Target, a bacterial rhodanese domain-containing protein: MVEAAKEEIDNISPTEAARRASEDGALIVDIRDVREMQRDGAIPGAMHAPRGMLEFWVSPDSPYAKEIFGEDREFVLCCAGGMRSALSAKTLQDMGLARISHVETGFGGWKADDMPIETYEEWKANRAR

Starting design, a 63-residue minibinder: SERLRLLRRARRILEEARRKGFSKRLQIALAVLEELVRETEDPEELARLQKMVAPLAHHVYNH

In silico complex, binder last:
């Protein structure tokens, strides 16, 4: 299932995800459980939308719909290792979202590539602004 | 079991959403929820999914 999904989606590196977020208006969406963010940290500026909840947030006739997913921008999904985000990216594409990609190596790859990380508390405080 | 009860409830909500003709996106989202309930072994994650189901049931059955 994960391998089949990867063949049909846009798999990008942590560096390319950061470039698209800073230069092209892409929004990185962390789909991990909140406990993973609390333990391991978060990507600066990322939105948090855990898998299972994200799909309802993009559904306009759900009670959880969020207007941000109607914006004309790319959404870059990120989980811990790239497996959950691949499945979610494929699902969102099947739902008709046009510009979806995912961080192929996940948050683990983000850390391994020495990309910027906030603690959960820093990330949460920065989002409150 | 609690997981089996939640799974049956999630399945019924999806069946009702299909019968009432809710959007394809909502139907897909409900199918993902059912699959997550089936696959989840972590009790904290199961509890999170359970909290999502009640507003979804209310929404689907009352519209």
């Amino acid at each position: 299932m994960v391998e089949a999904a990867k063949e049909e989606i846009d798999n990008i590196s942590p560096t390319e995800a950061a470039r698209r977020a800073s230069e092209d208006g892409a929004l990185i969406v962390d789909i991990r459980d909140v406990r993973e963010m609390q333990r391991d940290g978060a990507i600066p500026g990322a939105m948090h939308a855990p898998r299972g909840m994200l799909e309802f947030w993009v559904s306009p006739d759900s009670p959880y719909a969020k207007e941000i997913f109607g914006e004309d921008r790319e959404f870059v999904l990120c989980c811990a290792g790239g497996m959950r985000s691949a499945l979610s990216a494929k699902t969102l594409q099947d739902m008709g979202l046009a510009r979806i990609s995912h961080v192929e190596t996940g948050f683990g790859g983000w850390k391994a590539d020495d990309m910027p990380i906030e603690t959960y508390e820093e990330w949460k405080a920065n989002r409150a602004r | 079991s609690e997981r089996l009860r939640l799974l049956r409830r999630a399945r019924r909500i999806l069946e009702e959403a299909r019968r009432k003709g809710f959007s394809k996106r909502l139907q897909i989202a409900l199918a993902v929820l059912e699959e997550l309930v089936r696959e989840t072994e972590d009790p904290e994650e199961l509890a999170r999914l359970q909290k999502m189901v009640a507003p979804l049931a209310h929404h689907v059955y009352n519209h």

The site combines a largely hydrophobic patch of target residues M53, F56, P63 and Y64 with the adjoining S59–S62 loop, M95 and a charged region formed by D33, R35 and R51. The binder meets it with helices 2 and 3 and neighbouring loops. All structures and binding outcomes here are computational predictions, and none has been measured.

## Candidate 1: S23D

Carrying S23D, the binder is predicted to interact far more weakly than the starting design, which remains the running best. Binder S23, in a loop, hydrogen-bonds to target D61 through both backbone and side chain. Aspartate would put one negative charge beside another, a plausible cause, although the variant cannot be reliably placed on the target.

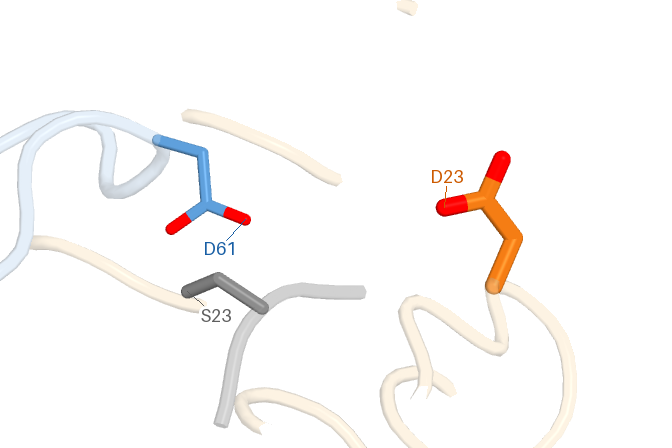
S23D beside target D61, overlaid on the earlier design's pose, with the old side chain gray, the new one orange and the target residue blue. Dashes in these pictures mark polar contacts in a single prediction; some don't hold up in repeat predictions, and the text doesn't count them.

## Candidate 2: L49F

L49F is expected to bind far more tightly than the running best and is carried forward. Binder L49, in helix 3, has no consistent target contact, and phenylalanine only grazes target R51, while binder R48 loses its hydrogen bond to that residue's backbone. These contacts do not explain the gain, though the larger ring might improve packing within the binder.

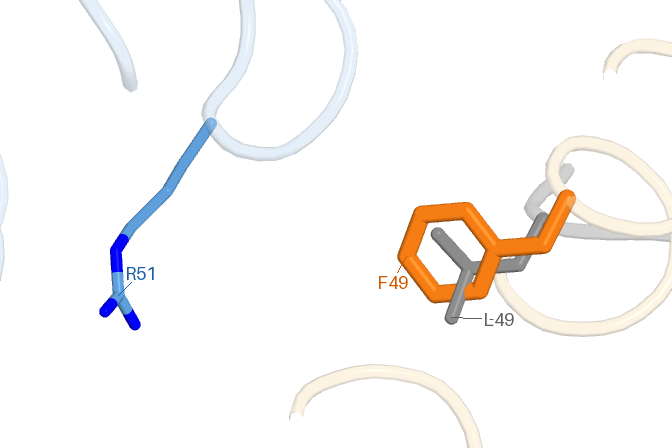
L49F with target R51.

## Candidate 3: K51R

K51R, applied to the running best, yields about the same predicted binding and is not adopted on its own. Lysine and arginine at this helix 3 position both just brush target Y64. Keeping a long, positive side chain at the margin of the interface appears to change little.

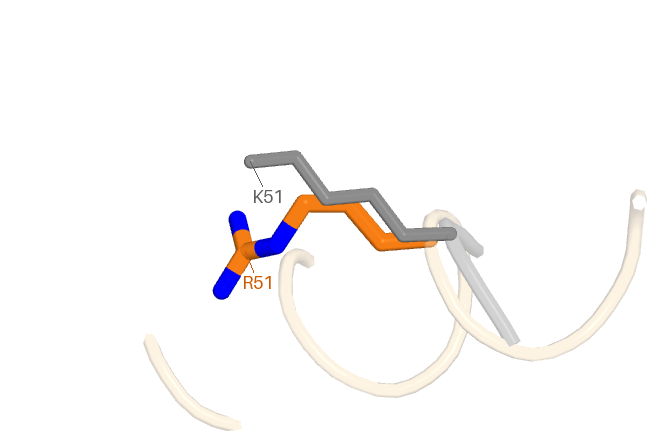
K51R, with no target residue near enough to be drawn.

## Candidate 4: K51R+A57S

With K51R+A57S, the binder forms a stronger modelled interaction than the running best, and both replacements are carried forward. Binder position 51 still only brushes target Y64, and position 57, also in helix 3, makes no persistent target contact as alanine or serine. Since K51R alone is neutral, the gain points to A57S, by itself or in combination, but the contacts offer no mechanism.

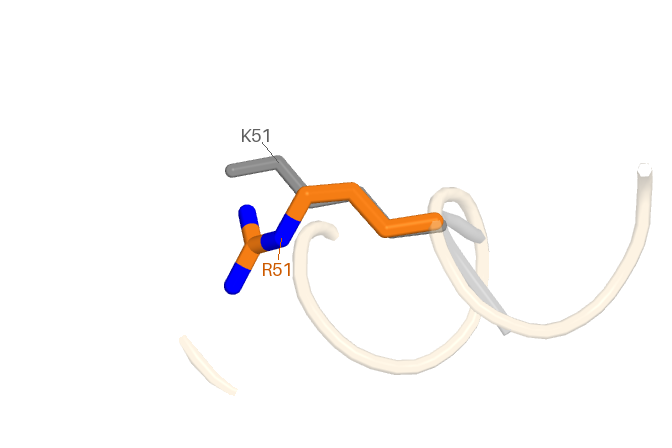
The K51R replacement of this pair, with no target residue in drawing range.

## Candidate 5: I28W+A29Y

The prediction for I28W+A29Y is far looser binding than the running best. In binder helix 2, I28 rests against target M95 and A29 against target E55 and F56. The variant has no dependable binding geometry. Two large aromatic rings probably crowd this closely fitted face, although their effects cannot be separated.

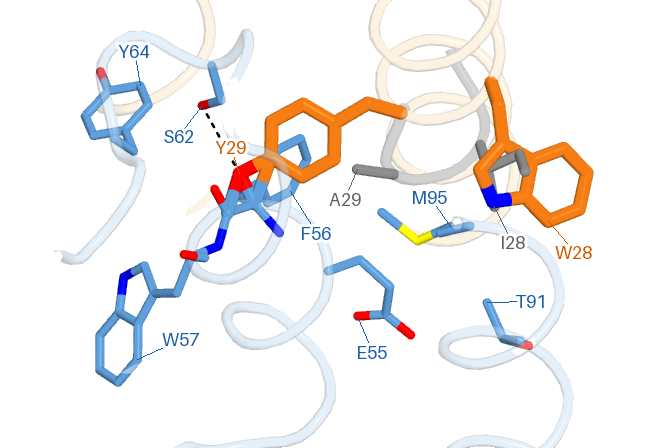
I28W+A29Y among target residues including E55, F56, Y64 and M95.

## Candidate 6: L36Q

Applying L36Q yields a binder computed to be far looser than the running best. Binder L36, in helix 2, lies against target R51, and glutamine keeps that contact, so no lost partner accounts for the result. Leucine may suit the hydrocarbon portion of the arginine better than an amide, which is costly to shield from water.

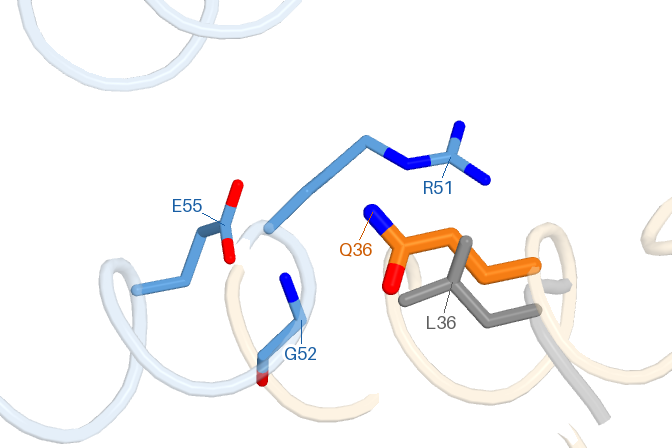
L36Q with target R51, G52 and E55.

## Candidate 7: E45D+R51H

Carrying E45D+R51H, the binder has a weaker predicted interaction than the running best. In helix 3, D45 gains a salt bridge to target R35 but, like E45, sits near the negative charge of target D33. Histidine at binder position 51 skims target Y64 as arginine does, and binder R48 loses contact with target P50. The new salt bridge is apparently insufficient, and either replacement could be responsible.

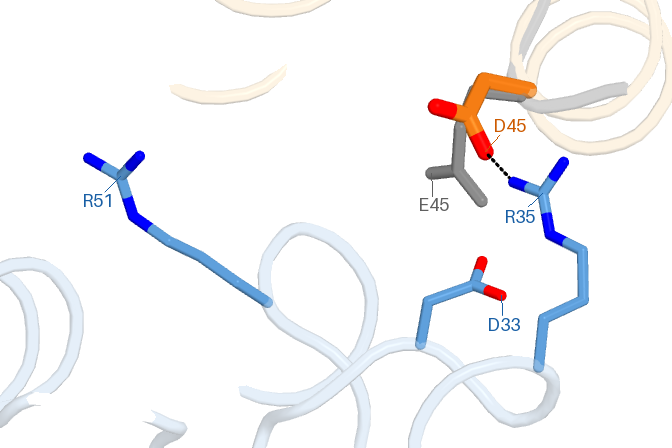
E45D with target D33, R35 and R51.

## Candidate 8: R25V

R25V is expected to bind far more loosely than the running best. Binder R25, in helix 2, hydrogen-bonds to the backbones of target V58 and M95, and its own backbone bonds to target S59. Valine still touches target S59 and M95 but makes none of these bonds, and the backbone bond from binder S23 to target D61 also disappears. Arginine's reach and hydrogen-bond donors seem to anchor this end of the helix.

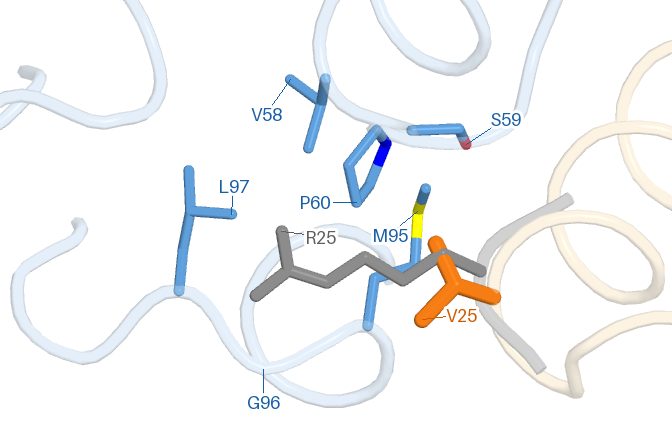
R25V with target residues including V58, S59 and M95.

## Candidate 9: R48M

R48M yields a binder predicted to be about equivalent to the running best and is not retained. Methionine preserves the contact between this helix 3 position and target P50 but gives up the hydrogen bond to the target R51 backbone. The like-charge approach of binder E45 to target D33 also disappears. The two changes may offset each other, or the bond may contribute little.

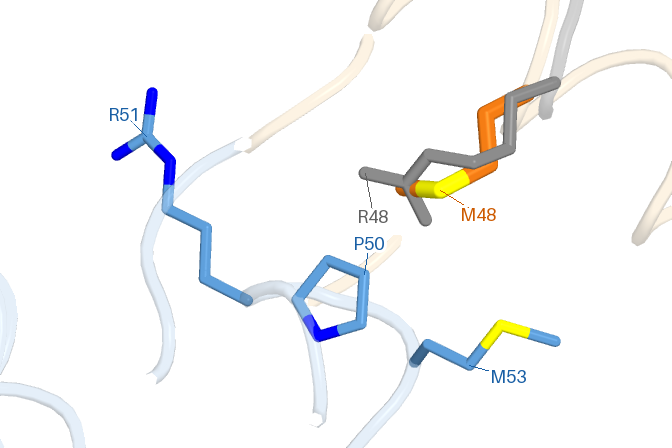
R48M with target P50, R51 and M53.

## Candidate 10: V37I+R48F

With V37I+R48F, the modelled interaction is far weaker than that of the running best. Binder position 37, in helix 2, has no stable target contact in either form. Binder F48 keeps target P50 and reaches M53 but cannot bond to the target R51 backbone, and binder R25 loses its backbone bond to target S59. Because R48M tolerates losing the bond at position 48, ring bulk or altered internal packing from I37 is a likelier cause.

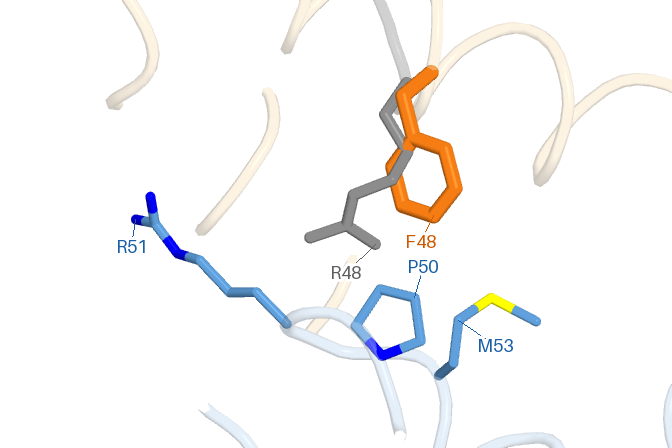
R48F with target P50, R51 and M53.

## Candidate 11: L36Q+R48V

The prediction for L36Q+R48V is far looser binding than the running best. Binder L36 and R48 both engage target R51, with R48 also touching target P50, but the variant's placement is too uncertain to assign new contacts. L36Q alone causes a large predicted loss, so the effect of valine remains unknown.

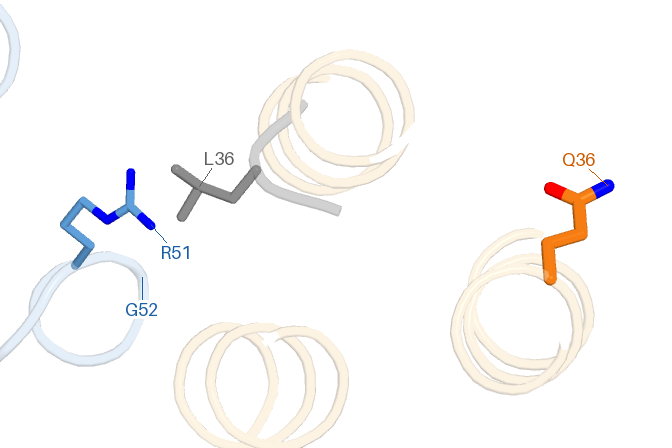
L36Q overlaid on the earlier design's pose, with target R51 and G52.

## Candidate 12: L4E+E44R

Applying L4E+E44R yields a binder computed to be looser than the running best. Binder position 4, in helix 1, has no regular target partner before or after. In helix 3, E44 lies against target R35 and forms a salt bridge with it, whereas arginine keeps the contact but pairs two positive charges. Repulsion is the simplest explanation, although L4E could also disturb the binder's fold.

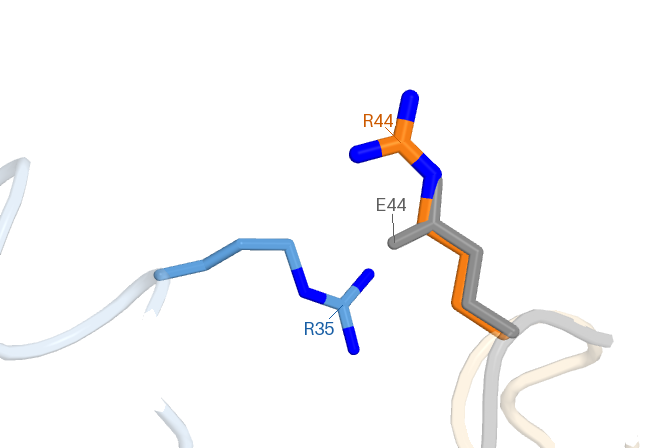
E44R with target R35.

## Candidate 13: I28Y+V32P

Carrying I28Y+V32P, the binder is predicted to interact far more weakly than the running best. Binder I28 and V32 sit against target M95 and E55, respectively, and no trustworthy complex emerges once they are replaced. Proline lacks the backbone hydrogen-bond donor that a helix uses and may distort helix 2, while tyrosine may be too bulky. Neither is tested alone.

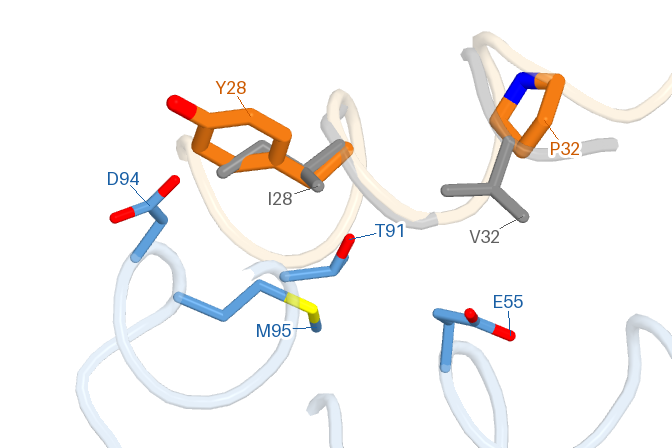
I28Y+V32P with target E55, T91, D94 and M95.

## Candidate 14: M52K

M52K is expected to bind far more loosely than the running best. Binder M52, in helix 3, nestles against target M53 and F56, and its backbone hydrogen-bonds to target Y64. Lysine keeps that bond and the M53 contact but leans on Y64 in place of F56. The penalty probably reflects losing F56 and bringing a charge into a hydrophobic patch.

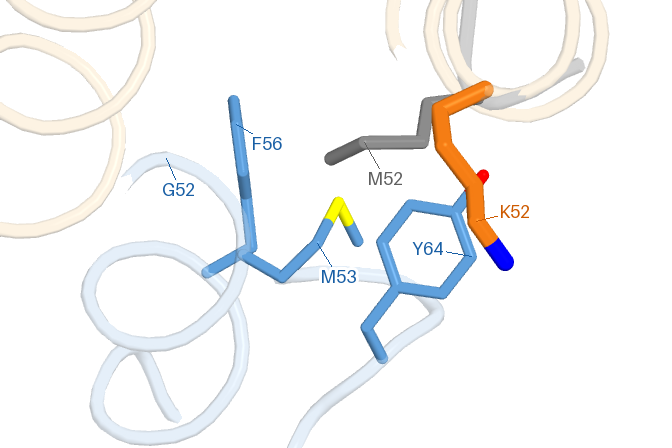
M52K with target G52, M53, F56 and Y64.

## Candidate 15: L30P

L30P, applied to the running best, yields far looser predicted binding. Binder L30 is one of several helix 2 residues surrounding target F56, and the proline variant cannot be positioned with confidence. Proline likely both removes a hydrophobic contact and disrupts the helix that presents the others.

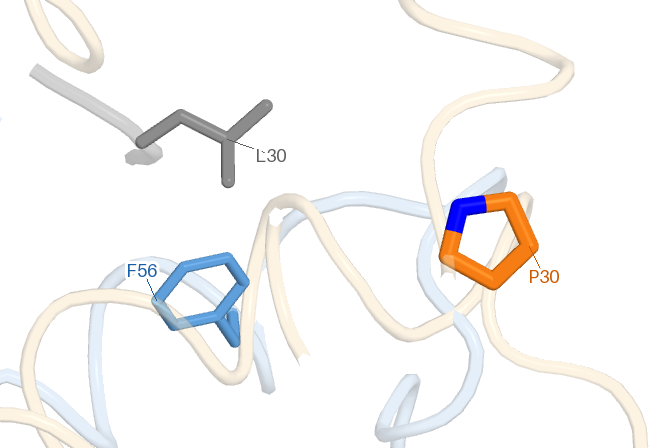
L30P overlaid on the earlier design's pose, with target F56.

## Candidate 16: R25W

With R25W, the binder forms a far weaker modelled interaction than the running best. Tryptophan retains contact with target S59 and M95 and spreads onto P60 and G96, yet the hydrogen bonds to target V58, S59 and M95 are gone. Together with R25V, this suggests that nonpolar contact, from a small or a large side chain, does not substitute for arginine's polar network.

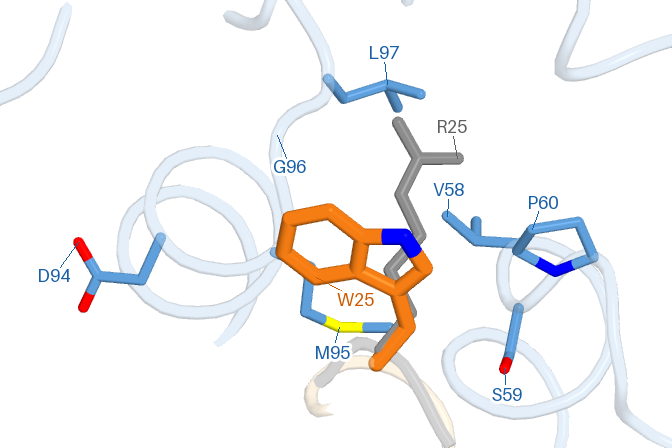
R25W with target residues including V58, S59, P60, M95 and G96.

## Candidate 17: I28L+R48D

The prediction for I28L+R48D is looser binding than the running best. Binder L28 preserves the contact with target M95. Binder D48 gives up target P50 and the R51 backbone bond, forming a salt bridge with target R35 while approaching negatively charged target D33. Meanwhile, binder D42 loses its own bridge to target R35, and binder E45 is no longer close to target D33. This electrostatic exchange may be unfavorable overall, but an effect of I28L is not excluded.

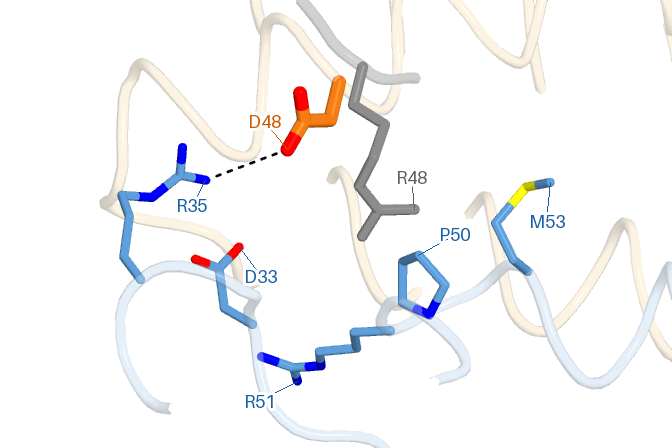
R48D with target D33, R35, P50, R51 and M53.

## Candidate 18: L26Y

Applying L26Y yields a binder computed to be far looser than the running best. Binder L26, in helix 2, fits against target F56, D61 and S62, and tyrosine exchanges the D61 contact for P63. Neighbouring binder R25 loses its bonds to target V58 and S59, along with its packing against S59. The larger ring appears to push that arginine out of position.

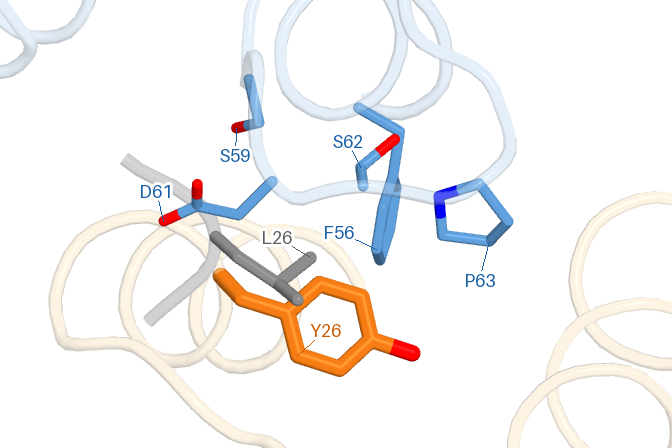
L26Y with target F56, S59, D61, S62 and P63.

## Overall best design and target preferences

The overall best is candidate 4, which carries L49F+K51R+A57S and is predicted to bind far more tightly than the starting design, with a confidently modelled interface.

Its sequence: SERLRLLRRARRILEEARRKGFSKRLQIALAVLEELVRETEDPEELARFQRMVAPLSHHVYNH

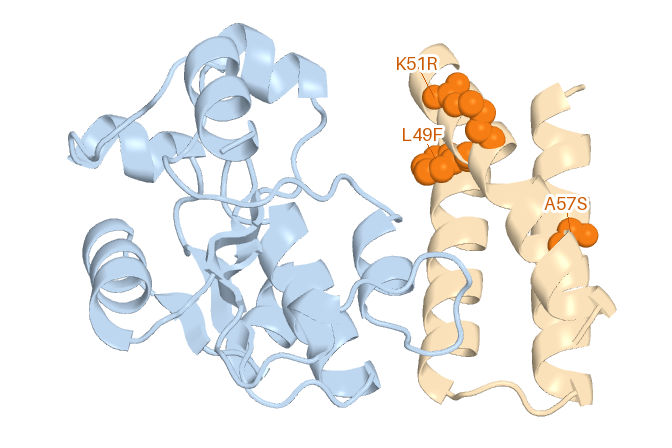
The whole final complex, with the target pale blue, the binder pale orange and the side chains of L49F+K51R+A57S as orange spheres.

The predictions favor a closely fitted hydrophobic face around target F56, supplied by binder L26, A29, L30, L33, M52 and L56. Binder I28, V32, L36 and P55 extend it to target M95, E55, R51 and Y64, respectively. At one edge, they favor a small neutral hydrogen-bonding residue at binder position 23, facing target D61, and arginine at 25 to reach the target backbone. At the other, acidic binder residues at 42 and 44 complement target R35. The roles of binder L33, D42, P55 and L56, and of H59 beside target D61 and P63, rest on modelled contacts alone.

With little or no direct target contact, phenylalanine at binder position 49 is also favored, as is serine at 57 when paired with arginine at 51. Binder position 48 accepts arginine or methionine. The predictions argue against proline within helix 2, aromatic bulk at binder positions 25 and 26 or at 28 and 29 together, polar or charged replacements for binder L36 and M52, and like charges facing target D61 or, less certainly, R35.